Designing a helical minibinder against a Streptomyces acyl carrier protein

Target, an acyl carrier protein from Streptomyces: MVEKSADVLTPGPDGSAITPRAQPGPAAAAVERELAAVLADVVHTEHVPPDSHFFTDLGANSLVMAQFCARVRKRADLPSVSMKDIYRHPTIRDLAAALADASPAGTAT

Starting binder, 67 residues: SYEIEEIIEELLDALEEMIEELSRKIVIRIISLVQRLARRLSRRRRRRIYRRLNRILRRFFRRINNN

In silico complex, binder last:
Amino acid sequence: MVEKSADVLTPGPDGSAITPRAQPGPAAAAVERELAAVLADVVHTEHVPPDSHFFTDLGANSLVMAQFCARVRKRADLPSVSMKDIYRHPTIRDLAAALADASPAGTAT
Amino acid sequence: SYEIEEIIEELLDALEEMIEELSRKIVIRIISLVQRLARRLSRRRRRRIYRRLNRILRRFFRRINNN
């Protein structure tokens, strides 16, 4: 019964380790991780937290984010990102979720 | 120059499609960035960029005035 605290819990959920608000699917989680890695390289940091706001928390400006978009577009394994996506979804988490939602949901049966 | 012009086109695409959704602060920031980047282009290319920018802004203001 004793498990890691993240997923399987102590008896009686007391509300201290709670509610993952939105859990991305595996493809979205992979896109999130890769976008964060590209952005970390662009802003010269080891890690970009997925909830960090590009402009207010990371201190990026629109030029930096345009460079991010250009780098992502050169990655064939990643969906394209436009500056429209950046302004509409200003964290890695929101951006990755929006890109996953743009994929057709073809086989949900 | 290829990367600079590509960045400018991305910013203008965003402005053209989202000028009514974006906050005024972001719109001004985009315009300022386009102007700064365009200074690094040849005069012919800079004039083309400014014509596109002015066309976007005129179309937006015309729509507001018509309704």

The site on the target is mostly helical. One stretch presents S62, L63, A66, Q67, C69, A70, R71, R73 and K74, another presents M83, K84, Y87 and R88, and N61 and S82 lie in loops. All structures and outcomes described here were computed, and none was measured in an experiment. Each round mutated the parent, meaning the best design up to that point, and was judged against it. The first parent was the starting binder, which could not be placed on the target with confidence.

Round 1. E10V, in the binder's first helix, was predicted to improve binding greatly. The binder now had a well-defined position, with V10 resting against the target's A66, C69, A70 and M83. These side chains form a nonpolar patch, where a glutamate would have to shed its water with little in return. Valine probably removed that penalty while supplying a compact, greasy surface. The mutant became the parent.

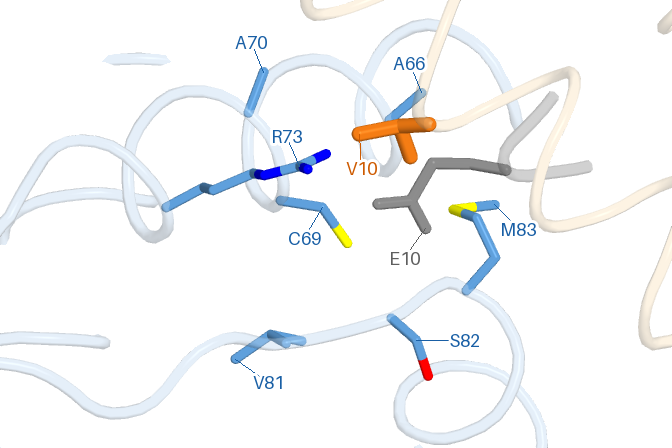
E10V with target residues A66, C69, A70, R73, V81, S82 and M83; in the close-ups the old side chain is gray, the new one orange and the target's residues blue. The close-ups each come from a single predicted structure, whose polar contacts are dashed; the description keeps to bonds found in a majority of the models.

Round 2. With V10F, predicted affinity fell sharply. Valine had fitted against the target's A66, C69, A70 and M83, but with phenylalanine the complex could no longer be modelled reliably. Both residues are hydrophobic, so the likely problem was size, with too little room for a ring between the helix and the patch. V10 stayed.

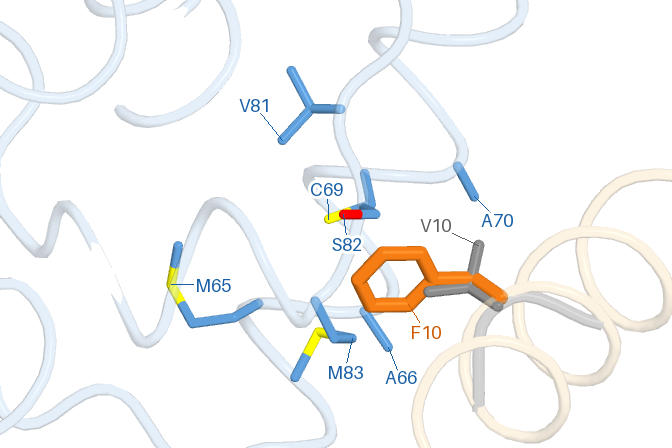
V10F laid onto the parent's pose, with target residues A66, C69, A70 and M83 among those drawn.

Round 3. E3L, near the start of the first helix, came out far behind in the prediction. E3 had made a hydrogen bond to the target's Q67 and a salt bridge with R71. Leucine could only lie against R71, and a new contact between binder E6 and target A70 did not make up the difference. This edge of the site appears to reward a polar, negatively charged partner, and E3 was retained.

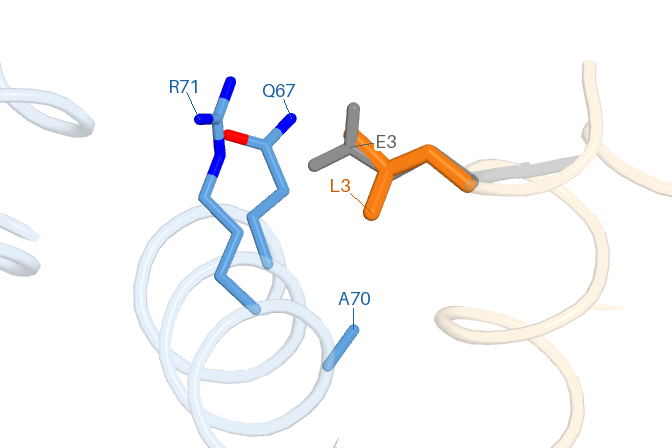
E3L with target residues Q67, A70 and R71.

Round 4. D13F, I30V and L33F together made a much poorer predicted binder, and were discarded. In the parent, D13 in the first helix had grazed the target's R73, while in the second helix I30 had grazed Y87 and L33 had packed against L63. The mutant had no dependable placement. Either new ring might have crowded the interface, and an acid was lost beside an arginine, but the three effects could not be separated.

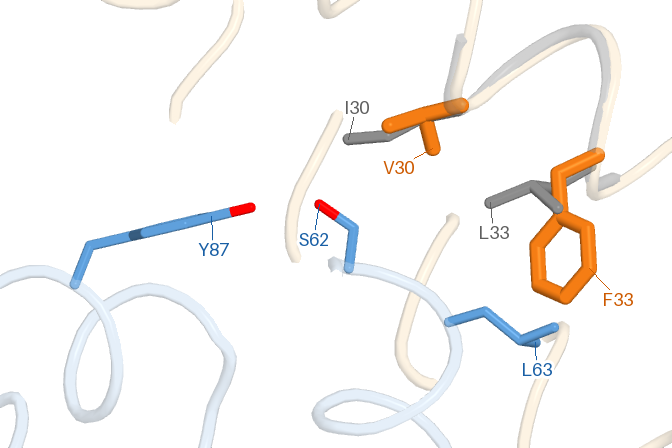
L33F and I30V laid onto the parent's pose, with target residues S62, L63 and Y87.

Round 5. The modelled interface improved with I30L, which was carried forward. Isoleucine had only brushed the target's Y87, and leucine brushed both S62 and Y87, a difference too faint to explain the gain. Leucine branches farther from the backbone and is more at home in a helix, so it may have helped the second helix settle.

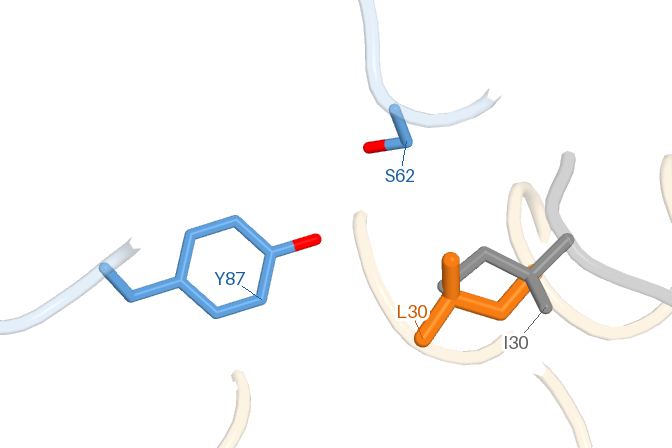
I30L with target residues S62 and Y87.

Round 6. V10T was predicted to impair binding severely. Where valine had reached the target's A66, C69, A70 and M83, threonine held on to A66 alone. The two residues have nearly the same shape, with a hydroxyl in place of a methyl, which makes this a clean test of polarity. Taken with glutamate and phenylalanine, it suggested that position 10 must be both small and nonpolar. The parent kept its valine.

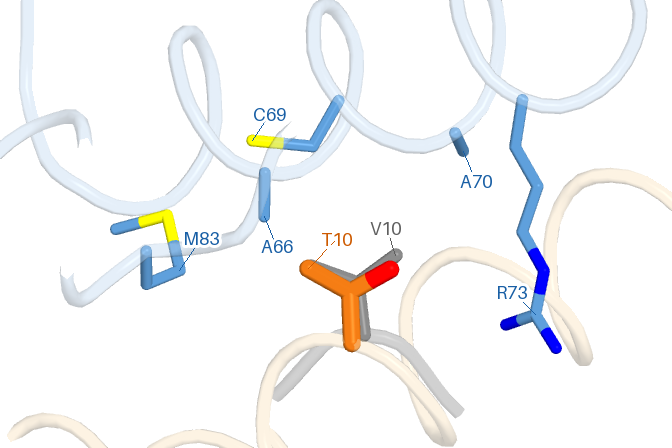
V10T with target residues A66, C69, A70, R73 and M83.

Round 7. L30M left predicted affinity essentially unchanged. Methionine lay properly against the target's Y87, whereas leucine had only skimmed S62 and Y87. A flexible, sulfur-containing chain suits the face of an aromatic ring, yet the closer contact brought no net benefit here. The parent continued with L30.

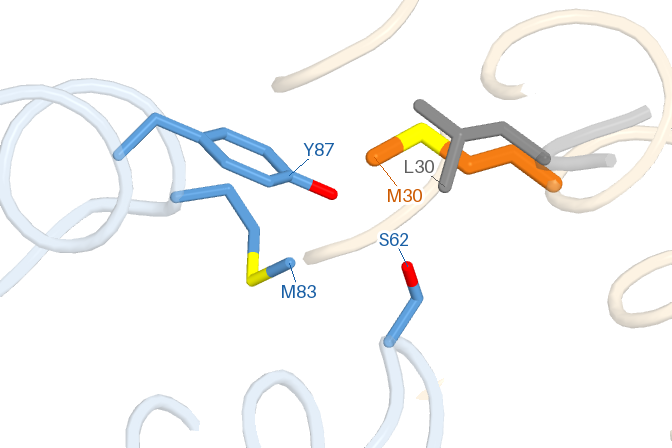
L30M with target residues S62, M83 and Y87.

Round 8. E21D, late in the first helix, came out level with the parent in the prediction and was not adopted. E21 had formed a salt bridge with the target's K84, and the shorter aspartate made no lasting contact. Binder E17 meanwhile came to rest against K84. Either that compensated, or the salt bridge had been worth little, as is common for ion pairs exposed to water.

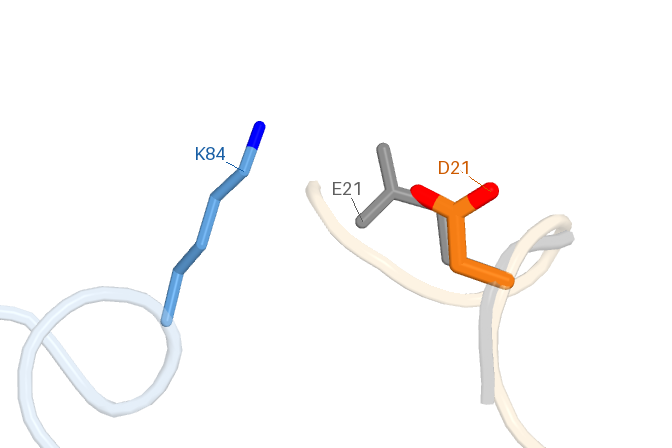
E21D with target residue K84.

Round 9. L37Q, in the second helix, gave neither a better nor a poorer predicted binder. Glutamine leaned on the target's L63, as leucine had. Its methylene groups can presumably cover some nonpolar surface while the amide stays in solvent, so this position seemed much less particular than position 10. L37 remained in the parent.

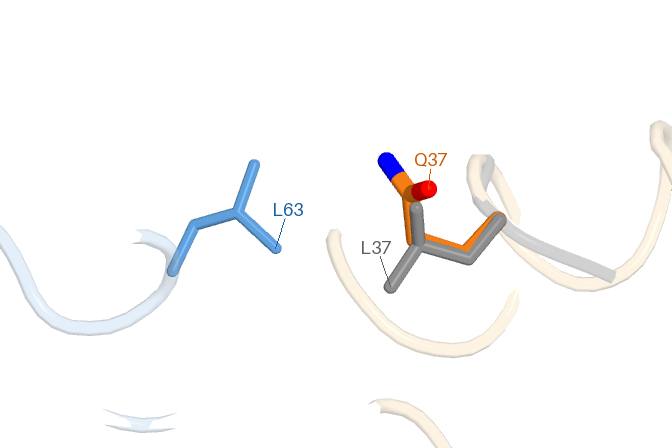
L37Q with target residue L63, the old binder laid onto the new pose.

Round 10. When E6Y and D13Y were made together, the modelled interface deteriorated badly. In the parent, E6 had lightly touched the target's A70 and K74, and D13 by now formed a salt bridge with R73. With the tyrosines, no convincing arrangement of the complex emerged. Lost negative charge and added bulk on either side of binder V10 were both plausible causes, and neither mutation could be blamed alone. Both were dropped.

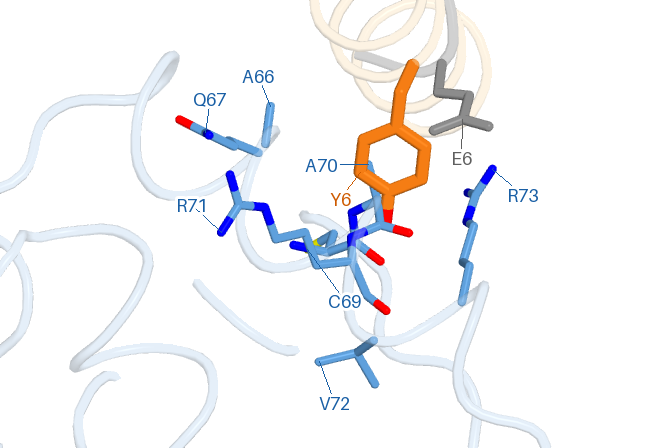
E6Y laid onto the parent's pose, with target residues A66, Q67, A70, R71 and R73 among those drawn.

Round 11. I7G lowered predicted affinity by a wide margin. In the first helix, I7 had packed against the target's A66 and Q67, while glycine made only glancing contact with L63, A66 and Q67. The damage spread: binder E3 lost its hydrogen bond to Q67, and binder L33 came away from S62 and L63. The isoleucine probably helped seat both helices, and glycine may also have loosened the helix itself. I7 was kept.

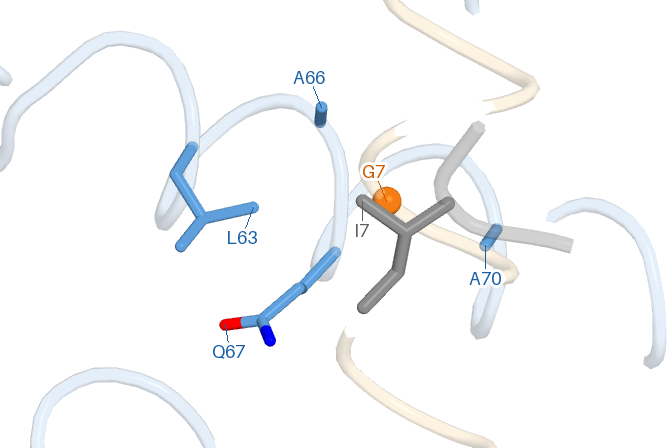
I7G with target residues L63, A66, Q67 and A70.

Round 12. E6D combined with L30M came out ahead in the prediction, and both entered the parent. D6 formed a salt bridge with the target's K74, where E6 had merely brushed A70 and K74. M30 packed against M83 and Y87, in place of leucine's light touch on S62 and Y87. Since L30M alone had been neutral on the same parent, the gain pointed to E6D, either by itself or in concert with the methionine. The shorter acid may have held its charge in a better position for the lysine.

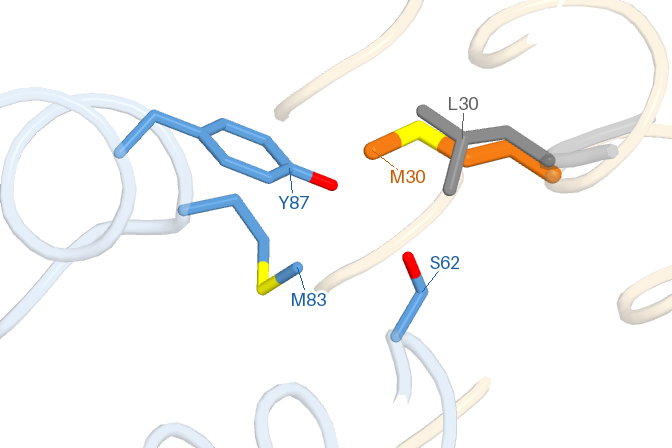
L30M with target residues S62, M83 and Y87.

Round 13. L22K with L33H was a poorer predicted binder, so the parent stood. In the loop after the first helix, K22 still lay against the target's Y87, as leucine had. H33 kept the contact with L63 and exchanged packing on S62 for a hydrogen bond to it. Little was visibly lost, but both mutations put polar groups where leucines had covered the target, and the lysine added positive charge near a basic surface. Either could have been responsible.

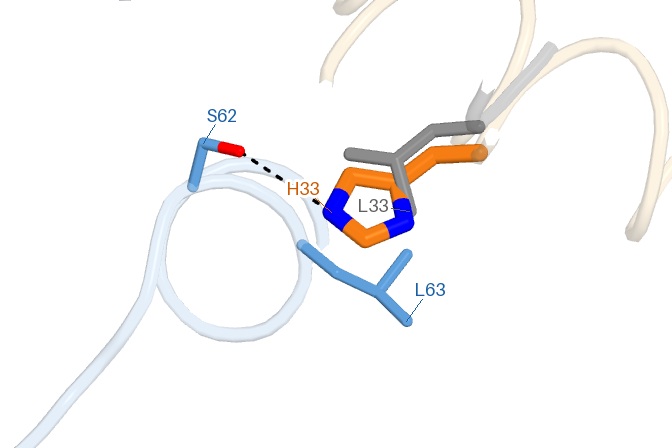
L33H with target residues S62 and L63.

Round 14. Predicted affinity rose with A14G, R29E and L33I, and all three were carried forward. In the second helix, R29 had had no stable partner, whereas E29 made a hydrogen bond to the target's S62, and I33 preserved leucine's packing on S62 and L63. In the first helix, G14 only grazed M83, against which alanine had packed. Binder M30 also lost its packing on M83 and Y87, and binder E3 its packing on Q67. The new hydrogen bond and the charge reversal offer an attractive explanation for a gain despite these losses, but none of the three was tested alone.

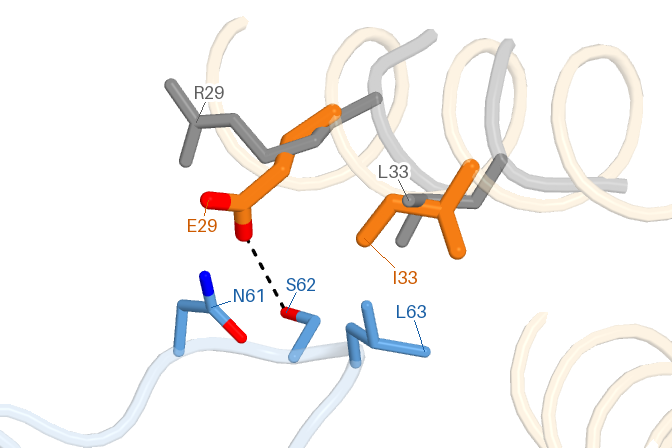
L33I and R29E with target residues N61, S62 and L63.

Round 15. The combination of I7H, V10W and L37I fell far behind in the prediction and was set aside. The parent's I7 had sat on the target's A66 and Q67, V10 on A66, C69, A70 and M83, and L37 on L63. The mutant's position on the target was left uncertain. Given the result with phenylalanine, tryptophan at position 10 was the obvious suspect, although the other two mutations may have contributed.

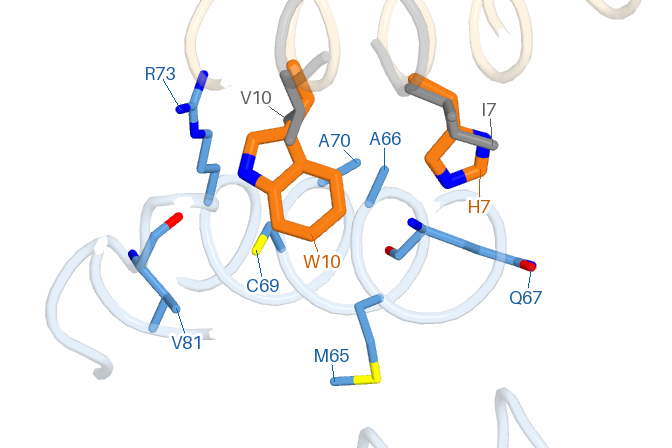
V10W and I7H laid onto the parent's pose, with target residues A66, Q67, C69, A70 and R73 among those drawn.

Round 16. E17D, M18Q and L37D were together predicted to impair binding heavily, and none was kept. In the first helix, M18 had spanned the target's M83, K84 and Y87. Glutamine retreated to K84, packing against it and hydrogen bonding to its backbone. D17 lost glutamate's faint contact with S82 and K84, and D37 only skimmed L63, which leucine had packed against. The likeliest reading is that a new hydrogen bond could not repay the nonpolar contact lost at positions 18 and 37, though the share of each mutation is unknown.

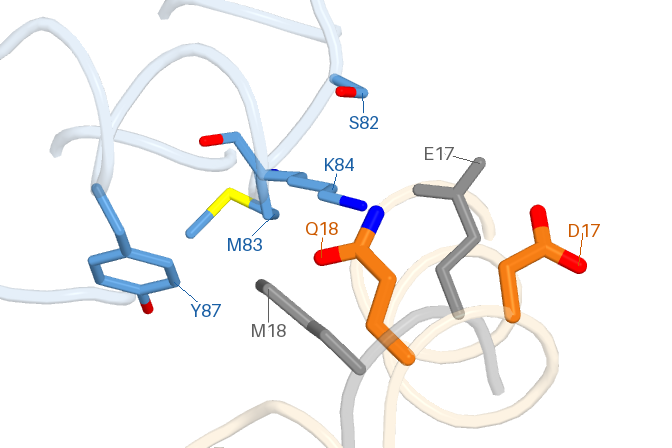
M18Q and E17D with target residues S82, M83, K84 and Y87.

The best design overall was the one from round 14, which differed from the start by E6D, E10V, A14G, R29E, I30M and L33I. It was a far better predicted binder than the starting sequence, and its interface was modelled with confidence.

Final binder: SYEIEDIIEVLLDGLEEMIEELSRKIVIEMISIVQRLARRLSRRRRRRIYRRLNRILRRFFRRINNN

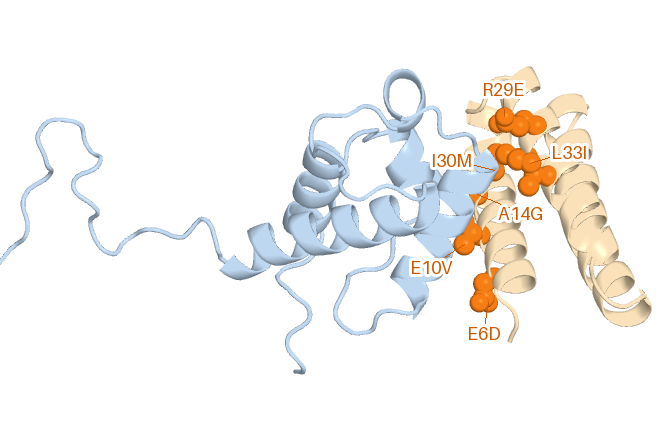
The final complex, with the target pale blue, the binder pale orange and the side chains that differ from the start as orange spheres.

For this target, the predictions favor a close-fitting nonpolar center with acidic residues around it. The clearest requirement is a small hydrophobic side chain at binder position 10, where valine meets the target's A66, C69, A70 and M83. Beside it, position 7 needs real bulk, such as isoleucine against A66 and Q67, and L11 also covers A66. In the final model, binder M18 spans the target's M83, K84 and Y87, while L22 and I26 add to the cover on Y87. Binder I33 lies on S62 and L63, and L37 on L63. Hydrophobic residues are the safer choice at these positions, although the evidence for 18, 22 and 33 came from combined mutations, and 11 and 26 were never varied.

Around the rim, the predictions favor acids facing the target's basic residues: binder E3 with R71, D6 with K74 and D13 with R73, along with E29 hydrogen bonded to S62. Of these, E3 has the most direct support. Binder E21 pairs with R88 in the final model but had tolerated shortening, just as position 37 tolerated glutamine and position 30 accepted leucine or methionine. The things to avoid are polar or aromatic side chains at position 10, glycine at position 7 and a hydrophobic replacement for E3. With less certainty, the predictions also argue against trading rim acids for aromatic rings, or putting polar groups in place of the side chains that cover the target's L63, M83 and Y87.